# Replacements in a minibinder against a 4Fe-4S dicluster protein

The target is a 4Fe-4S dicluster domain-containing protein from a Syntrophomonadaceae bacterium, possibly a single domain of it: MKRIFVNAEACTGCGLCQLLCSVHKTGQWHPALARIKIKEMPELELNVPVLCLHCSNPPCEVYCVMNLIYKDPNTGYTLRREDKCIGCRACEIACPFSAAVMDPIREVVVNCDLCEGDPLCVSGCPEGALLYMEDSEAGERKRKAAVSLGAWRASRPRDGRGSL

The starting design is a 71-residue minibinder: GEKIIIIIIIIKIVKMLVAKEAKKEIKEIGEESMEQLPKKERKKKLRKPIKKMRKKMKEAIEEVIEEILKQ

Predicted complex (target, then binder):
Amino acid sequence: MKRIFVNAEACTGCGLCQLLCSVHKTGQWHPALARIKIKEMPELELNVPVLCLHCSNPPCEVYCVMNLIYKDPNTGYTLRREDKCIGCRACEIACPFSAAVMDPIREVVVNCDLCEGDPLCVSGCPEGALLYMEDSEAGERKRKAAVSLGAWRASRPRDGRGSL
Amino acid sequence: GEKIIIIIIIIKIVKMLVAKEAKKEIKEIGEESMEQLPKKERKKKLRKPIKKMRKKMKEAIEEVIEEILKQ
């Protein structure tokens, strides 16, 4: 199952992913219409791209009073019958990441659909903060990135480096 | 090591400047008539500025690395 993995440490908060998503999905440039949101966390000096992770046991499915949210048995993706949505936002509240998004024009809740296997937010991210890959590949890349960062840190001078 | 830190900082700045230019171009495209197009056509129109941005970024980064290595 391919999905989008987030390396928040690489994100600069530029918002290009939100721009691309909103224009692709709706034809309008507006962050509110994007299905990916940049959560600014200035207290941690971090910007976190948030989007639907297509969870195996999604809380959004449980809390949808209209029973519109389901797992595709072939792909494992979380799908919605958007045309029946009443806009109650229970699924958004239930999502631990708040990755379900209210479309303020259509007045329905939507989530990332992976652009049918070709996500523009991934190809358009200048920092590589968004990666579209299999779960097994994501695990291997995290291990390789940790090794590369460690090698880079070991090459730095130790002056002024906070010994902790 | 000190050259490596300087290269990383300059590459971050270059990426930010190129991304800012691409963002402006995509905003202009989105404001002009994309609402009238099907989703597939909007996706196709967005691929060109993305590809342009990535090409400019690669070229600018290579130029920075080349200039620093001359020293």

The target site combines helical residues, including L16, L19, L20, V23, H24 and L120, with loop residues such as T12, C14, Q28, W29, D118, P126 and E127. All structures and effects on binding here are computed, not measured. Each mutant is built from and compared with the incumbent, the best design so far. At first this is the starting design, which the calculation cannot place reliably on the target.

## K15A+K27R+M53D

Q: What follows from K15A+K27R in the binder's first helix and M53D in its second?

A: The calculation disfavors this mutant, and it is dropped. It removes a positive charge and exchanges a hydrophobic side chain for an acid, but neither design has a dependable binding mode, so contacts cannot explain the decline.

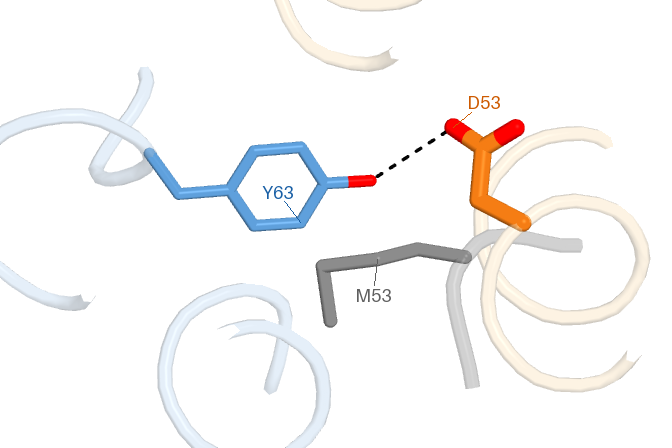
M53D near target Y63, with the old binder overlaid on the new pose; in close-ups the old side chain is gray, the new one orange and target residues blue. Dashes in these pictures mark polar contacts in a single prediction; the text goes by what most predictions agree on, which may be fewer bonds.

## I8R

Q: How does I8R, in an isoleucine-rich stretch of the first helix, affect the design?

A: Predicted affinity is essentially unchanged, and the incumbent stays. The binder's placement remains uncertain with either side chain, so little can be learned about this position.

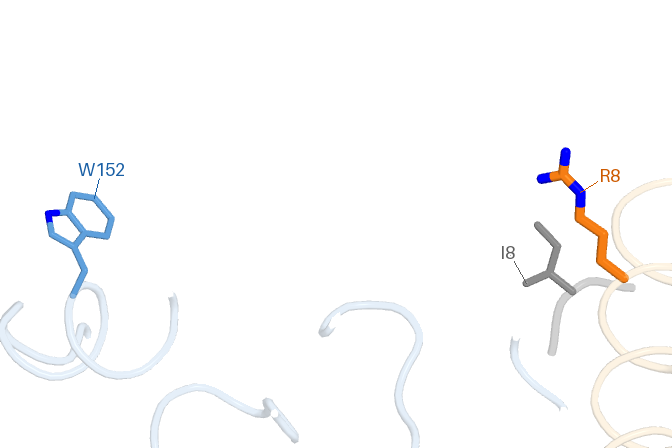
I8R shown with target W152.

## A19K+I65V

Q: What does A19K+I65V, one replacement in each helix, do?

A: The modelled interface improves, and both replacements are carried forward. The binder now has a defined position. Its K19 hydrogen-bonds to target T12, lies against C14, L16 and P126, and forms a salt bridge with E127. Lysine suits this spot because its hydrocarbon stem can cover nonpolar groups while its charged tip reaches polar ones, neither of which is within alanine's reach. Binder V65 makes no consistent contact, so K19 is the likelier contributor, although the two are not tested separately.

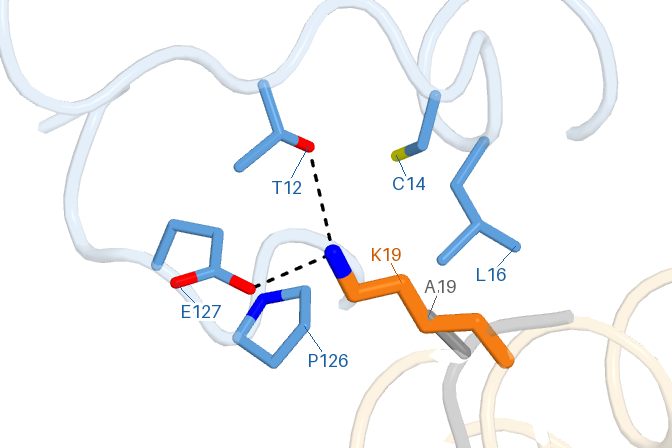
A19K among target T12, C14, L16, P126 and E127.

## K23R+E31D+L46V

Q: How do K23R+E31D in the first helix and L46V in the second fare together?

A: Predicted affinity decreases sharply, and the defined pose is lost. In the incumbent, binder K23 hydrogen-bonds to the backbone of target C14 and touches L16 and L19, while binder E31 has no persistent partner. Binder L46 nestles among target L20, V23, H24 and L120. Valine is shorter and less suited to helices, so it may underfill that patch, but the other replacements could share the blame.

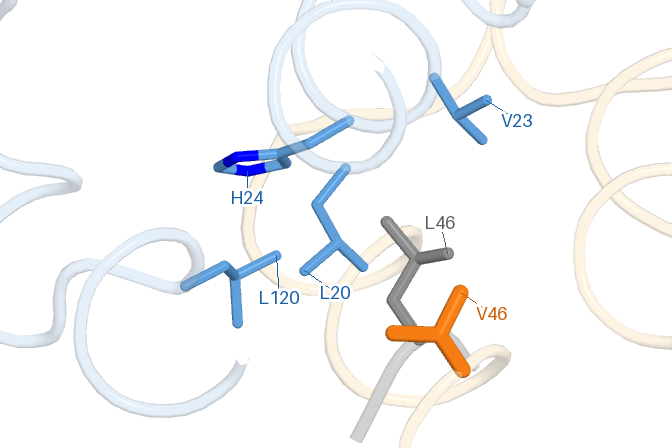
L46V with target L20, V23, H24 and L120, the mutant overlaid on the incumbent's pose.

## I50S

Q: What is the effect of I50S, in the second helix?

A: It is predicted to destabilize the complex severely. Binder I50 rests against target L20, L120, S123 and G124, whereas the mutant has no reliable placement. Small, polar serine probably leaves the leucines uncovered. As a lone replacement, this is direct evidence that the position matters in the model.

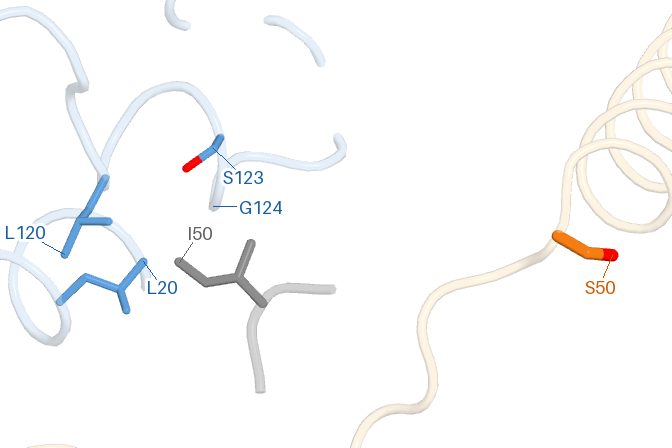
I50S with target L20, L120, S123 and G124, the mutant overlaid on the incumbent's pose.

## K43E

Q: What happens with K43E, a charge reversal in the second helix?

A: The modelled interface deteriorates, and the pose becomes uncertain. Binder K43 touches target H24, D118 and L120, hydrogen-bonds to the C115 backbone and forms a salt bridge with D118. Glutamate cannot donate that hydrogen bond and would bring negative charge toward the aspartate, which plausibly explains the decline.

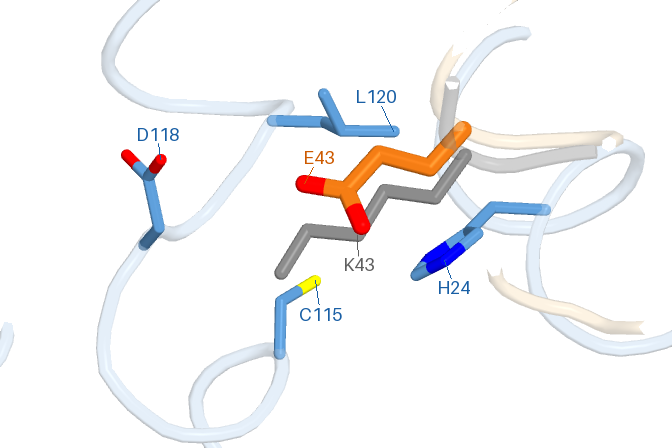
K43E beside target H24, C115, D118 and L120.

## K43H

Q: And what happens with K43H at the same position?

A: This replacement is expected to enhance affinity, and it joins the incumbent. Binder H43 keeps the contacts with target H24, D118 and L120. It gives up the salt bridge, and its hydrogen bond goes to the backbone of D118 instead of C115. The salt bridge is therefore dispensable in the model. A compact ring that can donate a hydrogen bond, without repelling D118, seems to fit better than a flexible lysine.

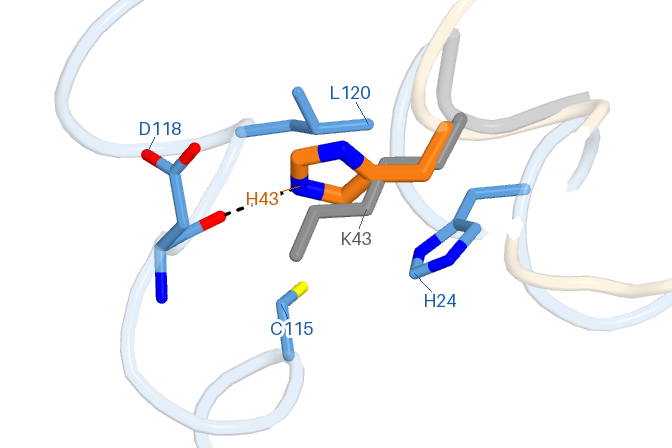
K43H beside target H24, C115, D118 and L120.

## G30A

Q: What does adding a methyl group to the first helix through G30A do?

A: Predicted affinity increases, and the mutant becomes the incumbent. Binder G30 only grazes target V23 and G27, whereas A30 sits against V23. Binder M34 also gains contact with that valine, while binder K19 and K23 lose touch with target L16. The benefit may come from better nonpolar coverage of V23 and from alanine's greater preference for helices.

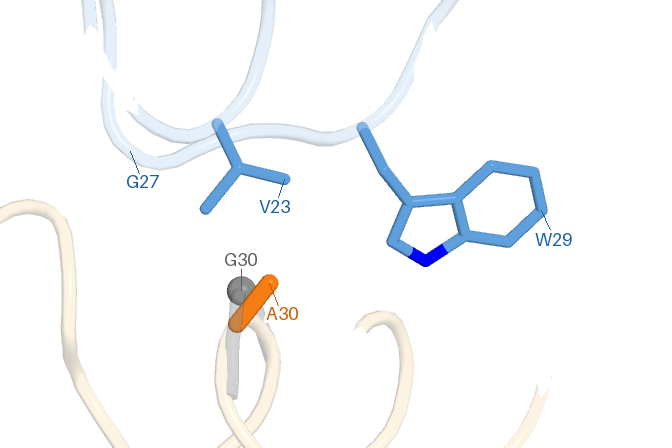
G30A near target V23, G27 and W29.

## I26V+L46Y+I50L

Q: How does the design respond to I26V+L46Y+I50L, spread over both helices?

A: The calculation strongly disfavors it and no longer settles on a pose. Binder I26 covers target L19 and L20, and binder L46 and I50 both meet target L20 and L120. The replacements respectively shrink, enlarge and rebranch side chains around one leucine. Shape probably matters here as well as hydrophobicity, though no single replacement can be blamed.

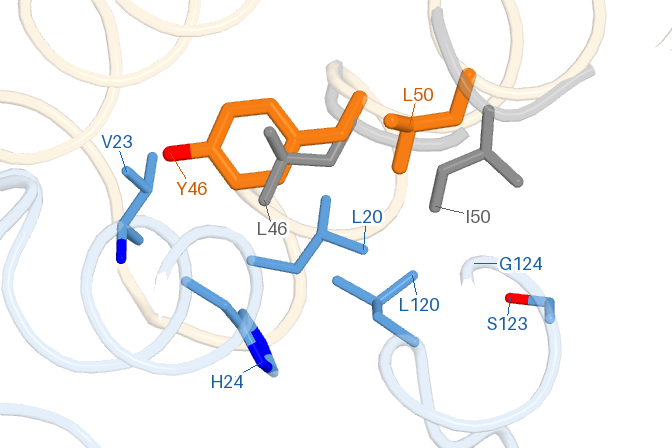
I50L and L46Y with target L20, V23, H24, L120, S123 and G124, the mutant overlaid on the incumbent's pose.

## E35Q+H43E+R47N

Q: What comes of E35Q in the connecting loop with H43E+R47N in the second helix?

A: The modelled interface deteriorates badly, leaving no trustworthy pose. Binder E35 hydrogen-bonds to target Q28, which glutamine could in principle also do. The changes near target D118 look harsher: binder R47 loses the charge behind its salt bridge, and an acid displaces the hydrogen-bonding H43. Repulsion would agree with K43E, but it is not isolated here.

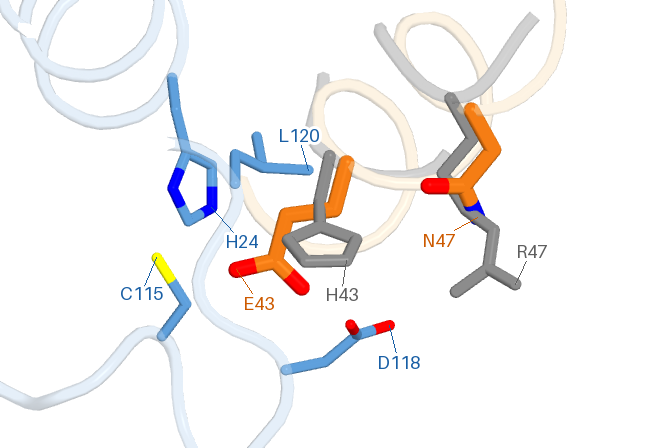
H43E and R47N with target H24, C115, D118 and L120, the mutant overlaid on the incumbent's pose.

## K19A+K39Q+H43R

Q: What about K19A in the first helix with K39Q+H43R in the second?

A: This mutant is expected to reduce affinity greatly, and its placement is unclear. Alanine cannot maintain binder K19's links to target T12 and E127, and arginine may be too long for the niche of binder H43. Binder K39 makes a backbone hydrogen bond with target H24, touches K25 and sits near the positive R35. Glutamine might ease that repulsion, but any benefit is hidden in the combination.

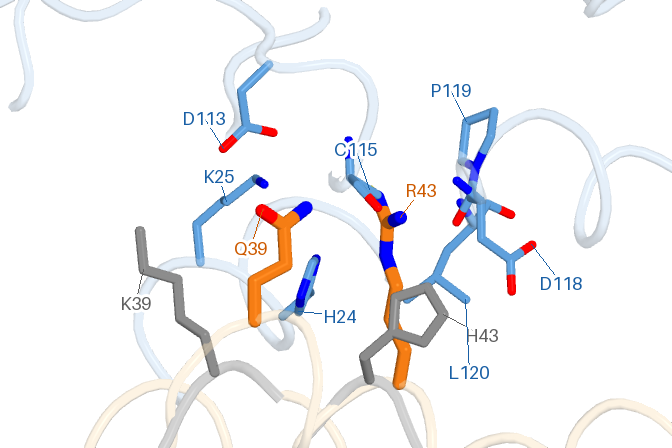
H43R and K39Q with target H24, K25, D113, C115, D118 and L120, the mutant overlaid on the incumbent's pose.

## R42H+L46Q

Q: How does R42H+L46Q, a turn apart in the second helix, compare with the incumbent?

A: Predicted affinity falls steeply, and the binding mode dissolves. Binder R42 hydrogen-bonds to the backbone of target V23, H24 and K25 and lies along H24, T26 and G27. Arginine is well suited to the exposed carbonyls near a helix end, while histidine offers less reach and fewer donors. Meanwhile binder Q46 would bring a polar amide into a largely hydrophobic patch. Either could be costly.

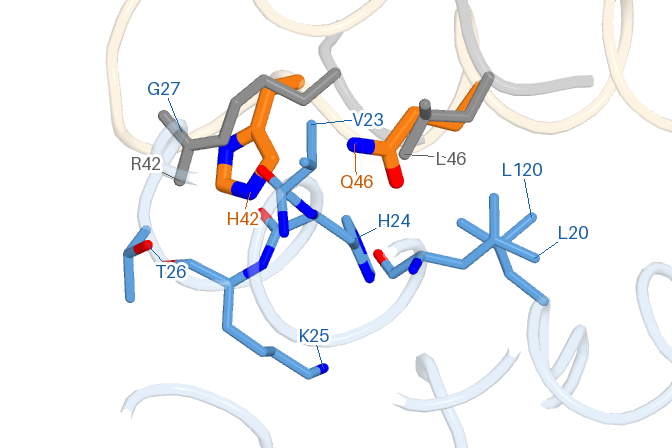
R42H and L46Q with target L20, V23 through G27 and L120, the mutant overlaid on the incumbent's pose.

## K15E+K27Q+E35K

Q: What results from changing the charges of the first helix and loop with K15E+K27Q+E35K?

A: The combination is predicted to destabilize the complex greatly, and no dependable pose remains. Binder K15 forms a salt bridge with target E127, which glutamate would tend to repel. Binder K27 lies against target L19 and W29, probably through its hydrocarbon stem, which is shorter in glutamine. At binder position 35, lysine may not reproduce the hydrogen bond to target Q28. Their separate costs are unknown.

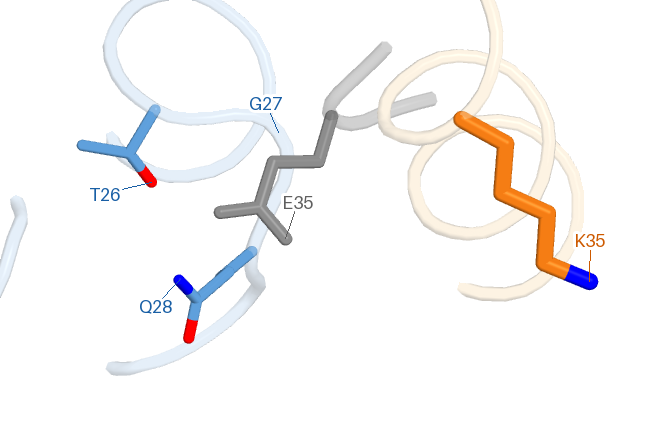
E35K with target T26, G27 and Q28, the mutant overlaid on the incumbent's pose.

## E35P

Q: What does E35P alone do in the loop?

A: It is heavily disfavored by the calculation, and the binder's position becomes uncertain. Binder E35 both touches and hydrogen-bonds to target Q28. Proline has no polar side chain and restricts the backbone, so the cause could be the lost bond, a distorted loop or both.

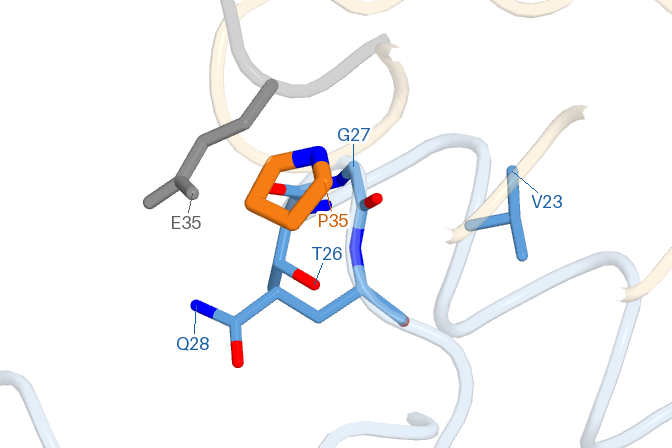
E35P with target V23, T26, G27 and Q28, the mutant overlaid on the incumbent's pose.

## K27I+R47K+R54Y

Q: How do K27I in the first helix and R47K+R54Y in the second fare?

A: The modelled interface improves, and the incumbent takes all three. Binder I27 meets target L19 and W29 as lysine does, but without a charge, and binder K47 preserves the salt bridge to target D118. Binder Y54 retains arginine's hydrogen bonds to the backbone of target S123 and C125 and adds close contact with S123 and P126. Elsewhere, binder K23 regains target L16, while binder I50 loses target L120 and S123. Tyrosine's combination of a ring and a hydroxyl is an attractive explanation, but the credit belongs to the set.

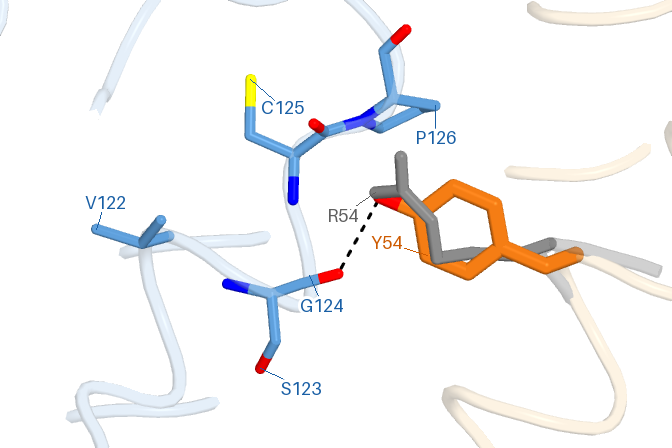
R54Y beside target V122, S123, G124, C125 and P126.

## I29F

Q: What is the effect of I29F, in the first helix?

A: Predicted affinity decreases dramatically, and the pose is lost. Binder I29 has no lasting contact with the target, so the interface offers no explanation. The larger ring might disturb the binder's own fold, but that is conjecture.

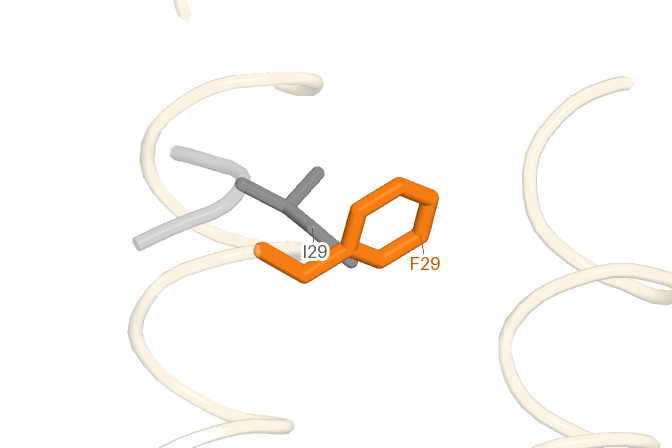
I29F with no target residue close enough to draw, the mutant overlaid on the incumbent's pose.

## I27V+L46T

Q: What follows from I27V+L46T, a smaller side chain in each helix?

A: The pair is expected to reduce affinity substantially, and the binder cannot be placed reliably. Binder V27 would offer less surface to target L19 and W29. Binder T46 would be shorter and more polar than the leucine among target L20, V23, H24 and L120. Every mutant that replaces L46 fares much worse, which suggests leucine fits well, although each also carries other replacements.

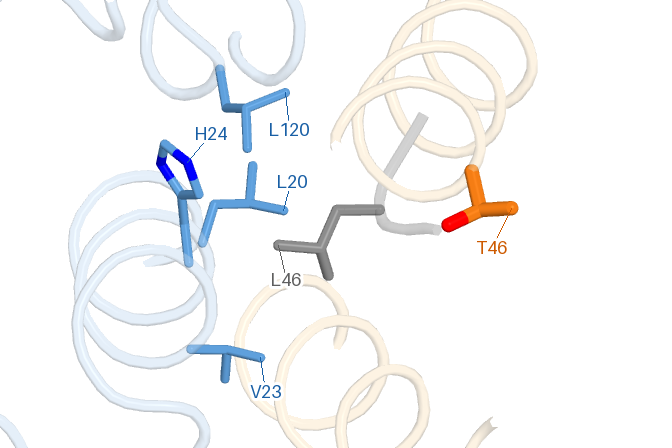
L46T with target L20, V23, H24 and L120, the mutant overlaid on the incumbent's pose.

## The resulting design

The best design carries A19K+K27I+G30A+K43H+R47K+R54Y+I65V. The calculation strongly favors it over the start and models its interface with confidence.

Its sequence is: GEKIIIIIIIIKIVKMLVKKEAKKEIIEIAEESMEQLPKKERHKKLKKPIKKMYKKMKEAIEEVVEEILKQ

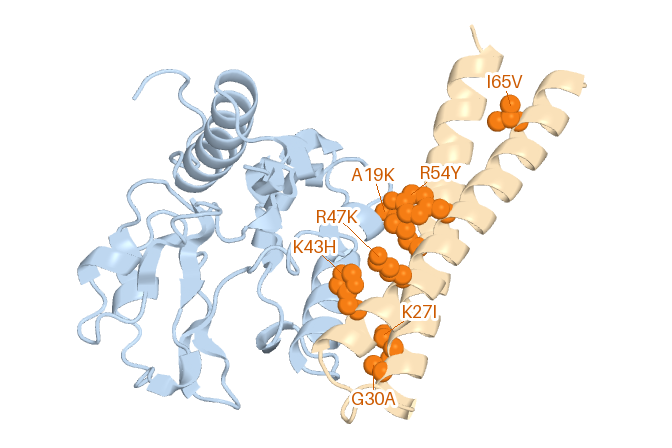
The final complex, with the target pale blue, the binder pale orange and side chains that differ from the start as orange spheres.

## What this target wants

The predictions favor a hydrophobic center of well-matched shape. Binder I26, I27, A30, M34, L46 and I50 together cover target L19, L20, V23 and W29, with L46 also reaching target L120. Binder M53 and M57 extend this surface to target P126. Single replacements support alanine over glycine at binder position 30 and isoleucine over serine at 50.

Around that center, the predictions favor complementary charges and hydrogen-bond donors. Binder K15 and K19 pair with target E127, and binder K47 with target D118. Binder K23, R42, H43 and Y54 bond to the target's backbone, with histidine preferred to lysine at 43. Binder E35 supplies a polar partner for target Q28.

The calculation argues against an acid at binder position 43, proline at 35, serine at 50 and phenylalanine at 29, even though that last position has no steady partner on the target. Combined replacements suggest, less firmly, keeping the lysines near target E127 and leaving binder R42 and L46 intact.